# Fitting a minibinder to a CheW-like domain

The binder covers a stretch of the target's β-strands, along with nearby loops and a bit of helix, where hydrophobic side chains lie among charged ones. The target is a CheW-like domain-containing protein from Hyphomicrobiales, possibly just one domain of it.

Target sequence: MDSVSSLLVFVVTINGETFGLPIEHVRTVFRVIDVTPVPLAPPYVVGLINLRGKILTAVSLRQRLGLPTDTVNNAFAVCLKYEDEDFALIVDTVRDVVEVREADRLPASPHIADARAQLTLSIYRQGETLLPVLDIAKTVLAGTAAQAA

Starting minibinder, 71 residues: RRRRRRVRDAVPEELGEDDVPQEMEFEIYEDENGRLRVTHFYASVLKNGRWVEYRFPAERLPELARRRLAQ

Computed backbone of the complex, before any changes:
Amino acid sequence: MDSVSSLLVFVVTINGETFGLPIEHVRTVFRVIDVTPVPLAPPYVVGLINLRGKILTAVSLRQRLGLPTDTVNNAFAVCLKYEDEDFALIVDTVRDVVEVREADRLPASPHIADARAQLTLSIYRQGETLLPVLDIAKTVLAGTAAQAA
Amino acid sequence: RRRRRRVRDAVPEELGEDDVPQEMEFEIYEDENGRLRVTHFYASVLKNGRWVEYRFPAERLPELARRRLAQ
């Protein structure tokens, strides 16, 4: 029945705004050093990253959100696992792991045309701020209403 | 052998002020209520061509993440 009343999320930032990643998909966070470009990849795929011999598809959260992606210097990548595939989600900074409660969950945004709303699984109130929690599948997979337009 | 090349050692939680972690790996576990929990993480630093791994309480993550190599 009501076996879980909270969710643990890893907080990251893009353009000064915070987003949550459900912790069950998160394995490793690392500083981005080298990205190998992939010709003809969708724009939100910035390339491949070799993490100690493991090849990860690098996805730019900035590009998925329709924001400028003018540099990956000082960026972080969050190593995500989804359905036996590994991805590196490029973010500006990383913060901490926080617990969000179902009681603090807000109704979905009415502006579904907003790229942020399209990638958002749920939104939680955190004091006087809001924390959107991202849908990992929609964020990393090419076939989910991506910003490929 | 080709999985990873980090050396696990039992060092104190404190890093030197010049150390900038390159990788951080969460210790994720499920408690008796089915909730995922993170109390610690490992931080890996490349020092003189060798990986050194430290274990920290999760509360240290923001401070370690703010460190920059080009200060």

All structures here are computed, and all outcomes are judged from the modelled interface rather than measured. Each step makes swaps in the template, the best design so far. Residues belong to the binder unless marked as the target's.

## Step 1: V20Q and R35I

Are V20Q and R35I likely to harm binding?

Prediction: Yes, severely. In the template, loop residue V20 rests against target R31, while R35, in strand 2, only grazes target V4, S6 and E99. The variant has no reliable pose. Losing a hydrophobic contact or a positive charge near target E99 could each matter. The starting design remains the template.

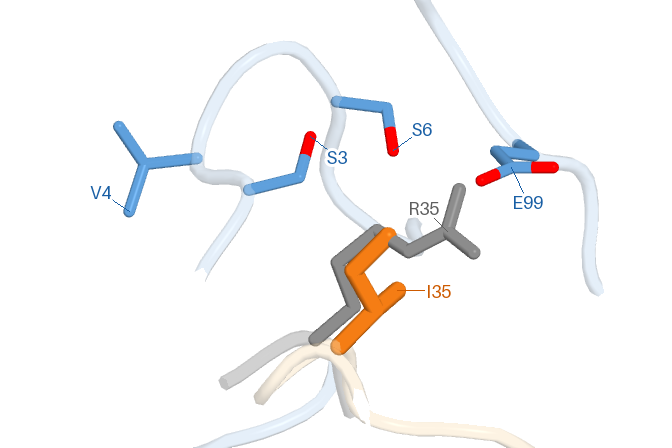
R35I beside target S3, V4, S6 and E99, with the old side chain gray, the new one orange and target residues blue. Dashes in these pictures mark polar contacts in a single prediction; a bond that most other predictions lack is treated as absent in the text.

## Step 2: R6Q and R68L

How should R6Q and R68L fare against the template?

Prediction: Binding is likely much weaker. R6 has no lasting target contact, R68 merely brushes target N74, and neither replacement engages the target. Elsewhere, E25 gains packing on target T28 and L69 on target F76, but P21, L64 and A65 lose their backbone hydrogen bonds to target R31. That loss may be the cost, though the swapped residues' own contacts do not explain it. Both swaps are dropped.

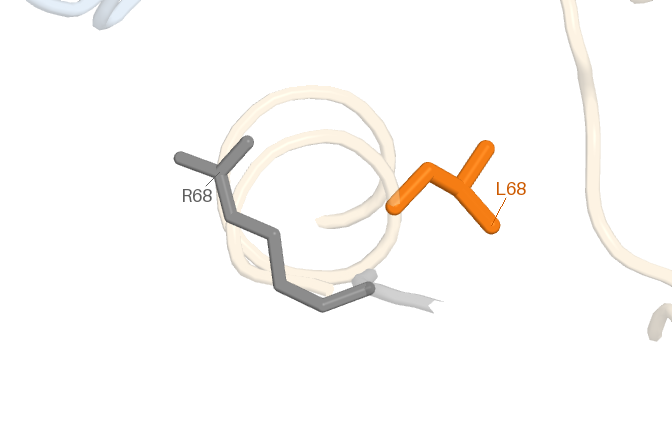
R68L, with the old binder laid onto the new pose and no target residue near enough to draw.

## Step 3: L36I, L61F and L64Q

Do L36I, L61F and L64Q improve binding?

Prediction: No, they make it worse. In strand 2, L36 packs against target I23 and E24, whereas isoleucine keeps only the first. In the helix, the larger F61 retains leucine's contact with target F10 and adds target V94, R95 and D96. R68 and L69 also gain packing, on target F76.

However, Q64 lacks L64's backbone hydrogen bond to target R31, V20 and P21 let go of that arginine too, and F26 leaves target V29. The new packing apparently cannot offset these losses, and the template stands.

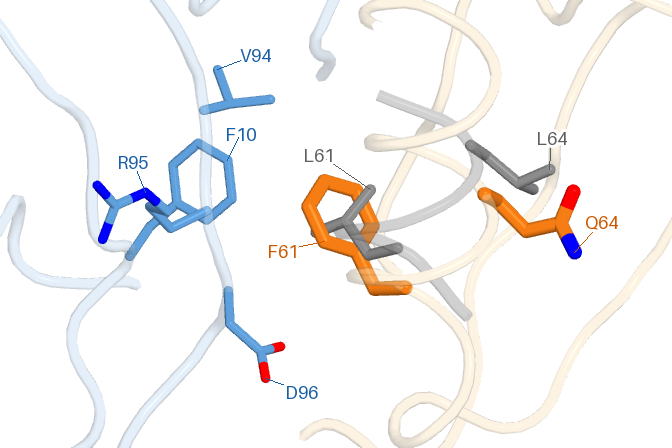
L61F and L64Q with target F10, V94, R95 and D96.

## Step 4: R2Q and L61I

Are R2Q and L61I likely to be harmful?

Prediction: Yes, very. R2 lies in a loop, hardly reaching target R52, and L61 packs on target F10. No dependable complex forms after the swaps. Isoleucine branches closer to the backbone and suits helices less well than leucine, which might disturb that packing, but R2Q could also contribute. Neither is kept.

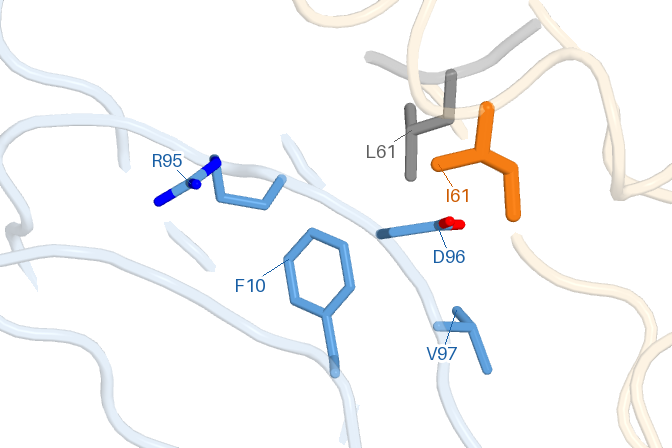
L61I with target F10, R95, D96 and V97.

## Step 5: G34Y and W51D

What is the expected outcome of G34Y and W51D?

Prediction: Binding is likely far poorer than the template's. G34 makes no steady target contact, and W51, in strand 4, lies against target R52. Aspartate could in principle pair with that arginine, but it gives up tryptophan's broad face, while tyrosine may not fit where glycine does. The pose becomes uncertain, and both swaps are discarded.

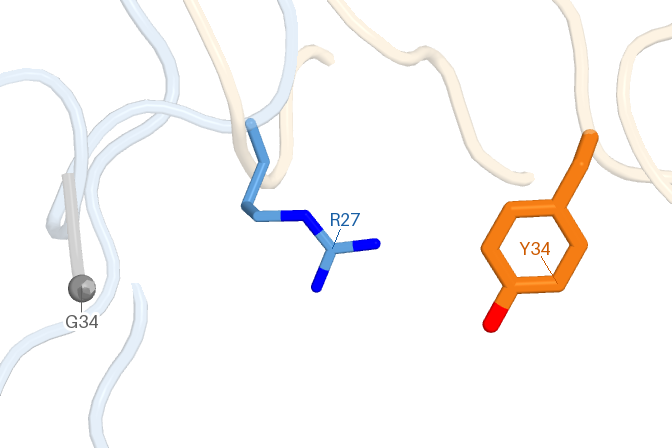
G34Y near target R27, with the variant laid onto the template's pose.

## Step 6: L64D, R67L and R68Q

Do L64D, R67L and R68Q strengthen binding?

Prediction: No, they weaken it greatly. L64 in the helix and R67 just beyond it make backbone hydrogen bonds to target R31, and R68 skims target N74. The variant cannot be placed reliably. Even backbone bonds depend on side chains holding the local shape, and aspartate, a poor helix former, may upset it. The template is unchanged.

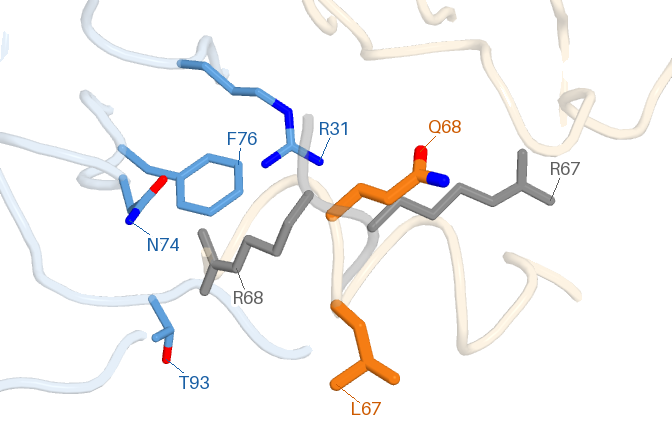
R67L and R68Q laid onto the template's pose, with target R31, N74, F76 and T93.

## Step 7: R35A and L64T

Are R35A and L64T likely to hurt binding?

Prediction: Yes, badly. Alanine removes the charge near target E99, and threonine puts a branched, polar side chain where L64 bonds to target R31. No trustworthy pose results, so both are dropped. Glutamine, aspartate and threonine at 64 all accompany setbacks, hinting that polar residues fit poorly there, though none is tested alone.

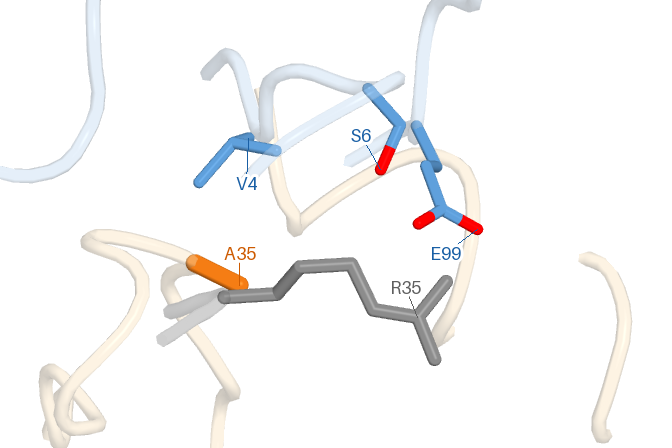
R35A laid onto the template's pose, with target V4, S6 and E99.

## Step 8: M24F and F26L

How are M24F and F26L expected to compare with the template?

Prediction: Binding is likely improved. Both positions lie in strand 1, which pairs with a target strand. M24 bonds backbone to backbone with target V29; F24 keeps that bond and also packs against the valine. F26 contacts target F10, I23, V26, V29 and V97 and has a backbone bond with target R27, but L26 retains only the F10 contact.

The pair thus wins despite a less extensive role for position 26. Moving the aromatic ring along the strand may seat it better on this hydrophobic surface, although the swaps cannot be credited separately. Both enter the template.

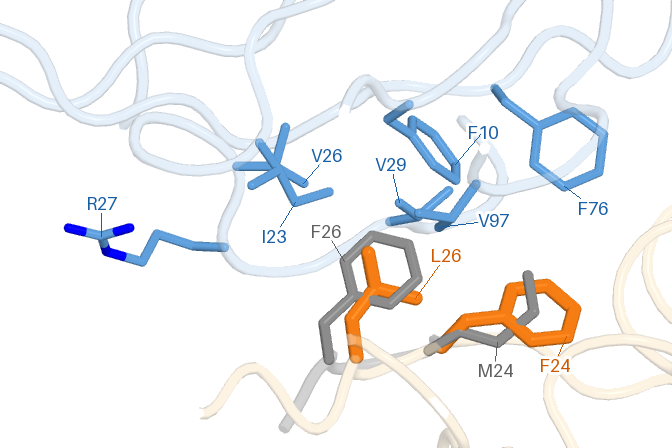
M24F and F26L with target F10, I23, V26, R27, V29, F76 and V97.

## Step 9: G34A, R37K and A65Y

Do G34A, R37K and A65Y improve binding?

Prediction: No, they make it far worse. G34 has no steady contact, R37 forms a salt bridge with target E99, and A65 both packs on target F76 and makes a backbone bond to target R31. Lysine preserves the charge with less reach, and tyrosine may overcrowd alanine's spot. With no reliable pose, the cause stays open. None is kept.

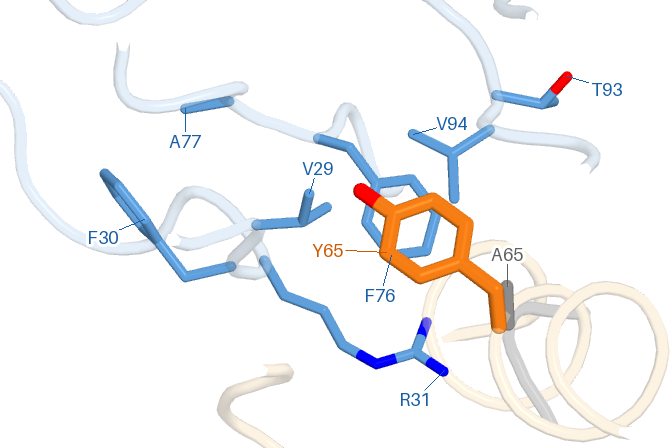
A65Y laid onto the template's pose, near target V29, F30, R31 and F76.

## Step 10: F24K, V38T and R67E

Are F24K, V38T and R67E likely to be harmful?

Prediction: Yes, strongly. F24 covers target V29, loop residue V38 packs on target L8 and V97, and R67 makes a backbone bond to target R31. The swaps put a charge and a hydroxyl against hydrophobic surfaces and reverse another charge. Any of these might explain why the pose becomes uncertain. The step 8 design remains the template.

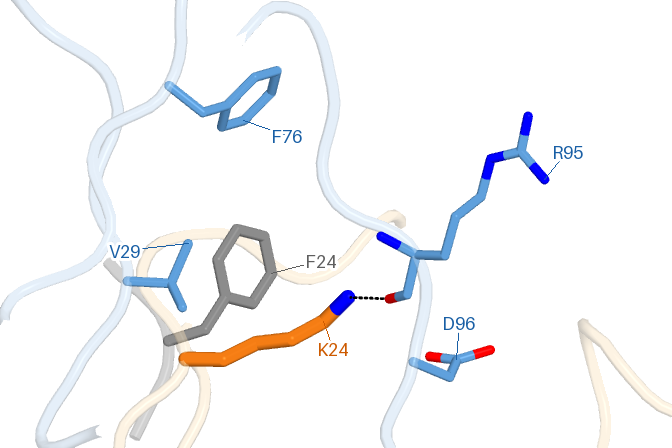
F24K with target V29, F76, R95 and D96.

## Step 11: E14R, Q22M and E23I

What outcome is expected from E14R, Q22M and E23I?

Prediction: Binding is likely better than the template's. Loop position 14 has no steady target contact before or after. In strand 1, M22 keeps Q22's backbone pairing with target R31 and adds packing on target R31 and I33. Methionine's flexible, nonpolar chain plausibly suits both the arginine's stem and the isoleucine.

E23 packs on target F30 and forms a salt bridge with target R52, while isoleucine there makes only glancing contacts. E25 now takes over the bridge, which may make E23 dispensable. No swap is isolated, and all three join the template.

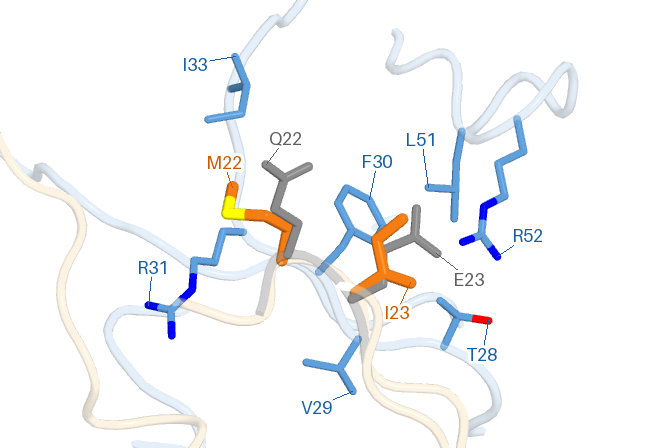
Q22M and E23I with target T28, V29, F30, R31, I33, L51 and R52.

## Step 12: V38T and R68Y

Do V38T and R68Y help binding?

Prediction: No, they make it much worse. V38 now packs on target I23 and V97. Threonine, similar in shape but polar, only skims target L8 and V97, and Y68 loses R68's faint touch on target N74. Binder I23 gains packing on target T28 and L51, and W51 on target R52, but V20, P21 and M22 each lose a contact with target R31. A looser hold at both sites probably outweighs the gains. Both swaps are dropped.

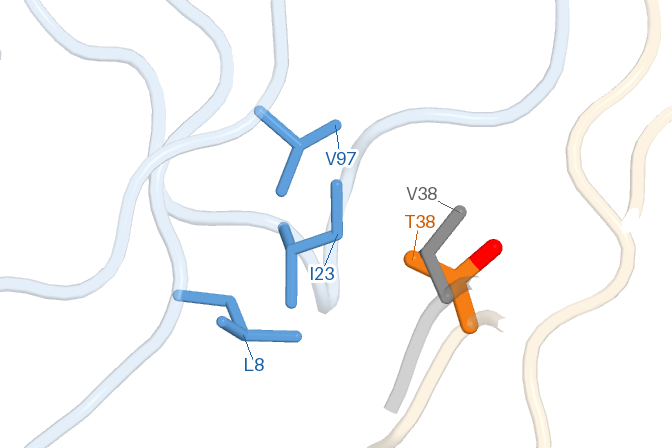
V38T with target L8, I23 and V97.

## Step 13: F24K, E25S and I28A

Are F24K, E25S and I28A likely to damage binding?

Prediction: Yes, heavily. All three alter strand 1, where F24 covers target V29, E25 rests on target T28 and bridges to target R52, and I28 packs on target I23. Serine cannot form a salt bridge, and alanine offers little packing surface. The variant finds no convincing pose, and the template stays.

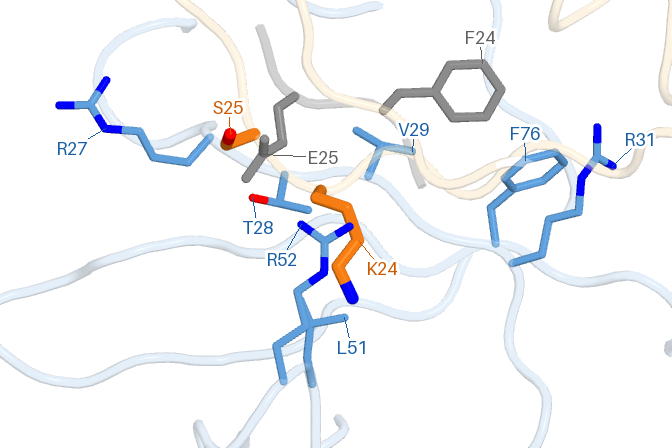
F24K and E25S laid onto the template's pose, near target T28, V29, R52 and F76.

## Step 14: F24K and L61F

How should F24K and L61F compare with the template?

Prediction: Binding is likely much impaired. Lysine replaces the ring on target V29, and phenylalanine enlarges the residue on target F10. The pose is unreliable. L61F allows a defined pose in step 3, whereas no F24K variant has one, so lysine is the likelier cause, though the templates differ. Neither is adopted.

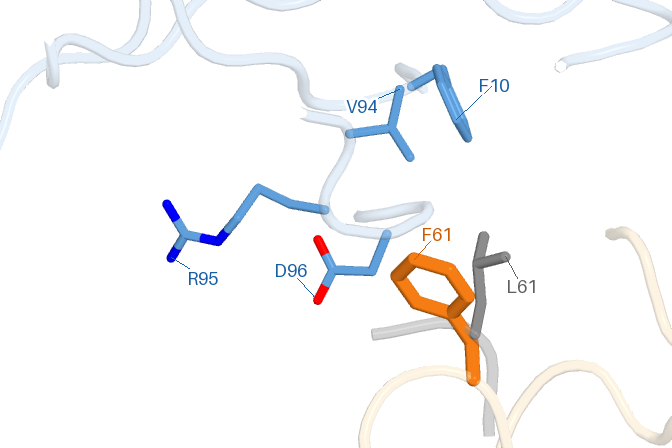
L61F laid onto the template's pose, with target F10, V94, R95 and D96.

## Step 15: R35Y, V38F and P62Y

Do R35Y, V38F and P62Y improve binding?

Prediction: No, they make it far worse. In this template R35 supplies the salt bridge to target E99, V38 sits on target I23 and V97, and P62, in the helix, meets target D96. The aromatic replacements remove a charge and may crowd the two smaller sites. No credible pose emerges, and all are discarded.

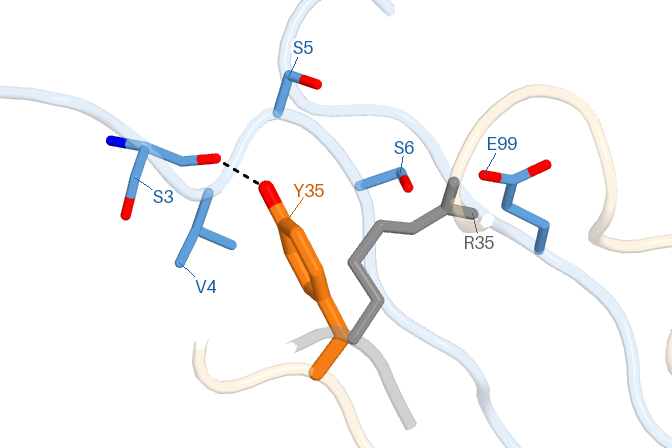
R35Y with target S3, V4, S5, S6 and E99.

## Step 16: V20Y, I23N and S44W

Are V20Y, I23N and S44W likely to harm binding?

Prediction: Yes, greatly. V20 leans on target R31, binder I23 lightly touches target T28, V29, F30, L51 and R52, and S44, in strand 3, has no steady target contact. Tyrosine may be too bulky, and asparagine favors strands less than isoleucine does, but without a reliable pose these remain guesses. None is kept.

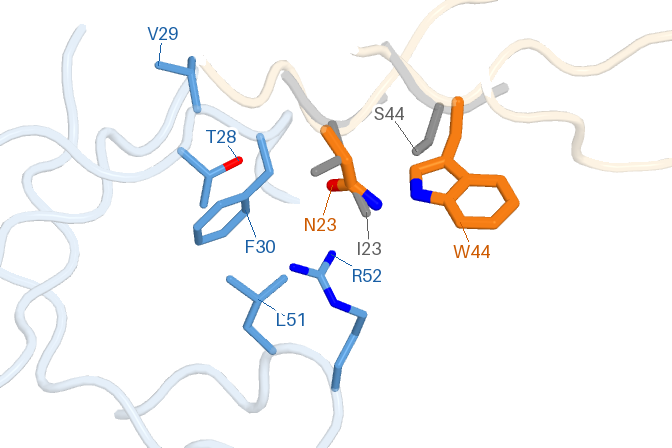
I23N and S44W with target T28, V29, F30, L51 and R52.

## What this target wants

The best design is the step 11 template, carrying E14R, Q22M, E23I, M24F and F26L. Its modelled interface is confident, and it is predicted to bind far better than the start.

Final sequence: RRRRRRVRDAVPERLGEDDVPMIFELEIYEDENGRLRVTHFYASVLKNGRWVEYRFPAERLPELARRRLAQ

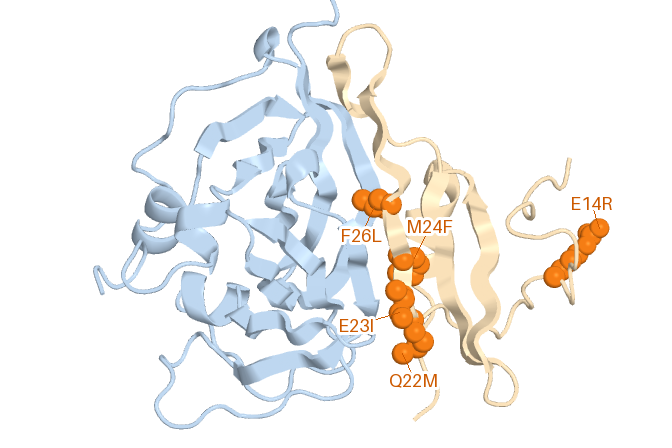
The final complex, with the target pale blue, the binder pale orange and side chains that differ from the start shown as orange spheres.

The predictions favor a binder strand that pairs with the target's backbone and carries hydrophobic side chains: methionine at 22 against target R31 and I33, and phenylalanine at 24 over target V29. Medium-sized aliphatic residues cover the neighboring surface, with L26 and L61 on target F10, I28 and L36 on target I23, and V38 on target I23 and V97. The favored charges are an acid at 25 for target R52 and an arginine at 35 for target E99.

Target R31 appears central. V20 packs against it, and P21, L64, A65 and R67 make backbone hydrogen bonds to it. Every losing variant with a defined pose gives up part of this network.

Because swaps come in groups, the cautions are inferences. The predictions disfavor lysine at 24, polar residues at 38 or 64, removing the arginine at 35, and large rings at 38, 62 or 65. Above all, they disfavor extra packing gained at the expense of the hold on target R31.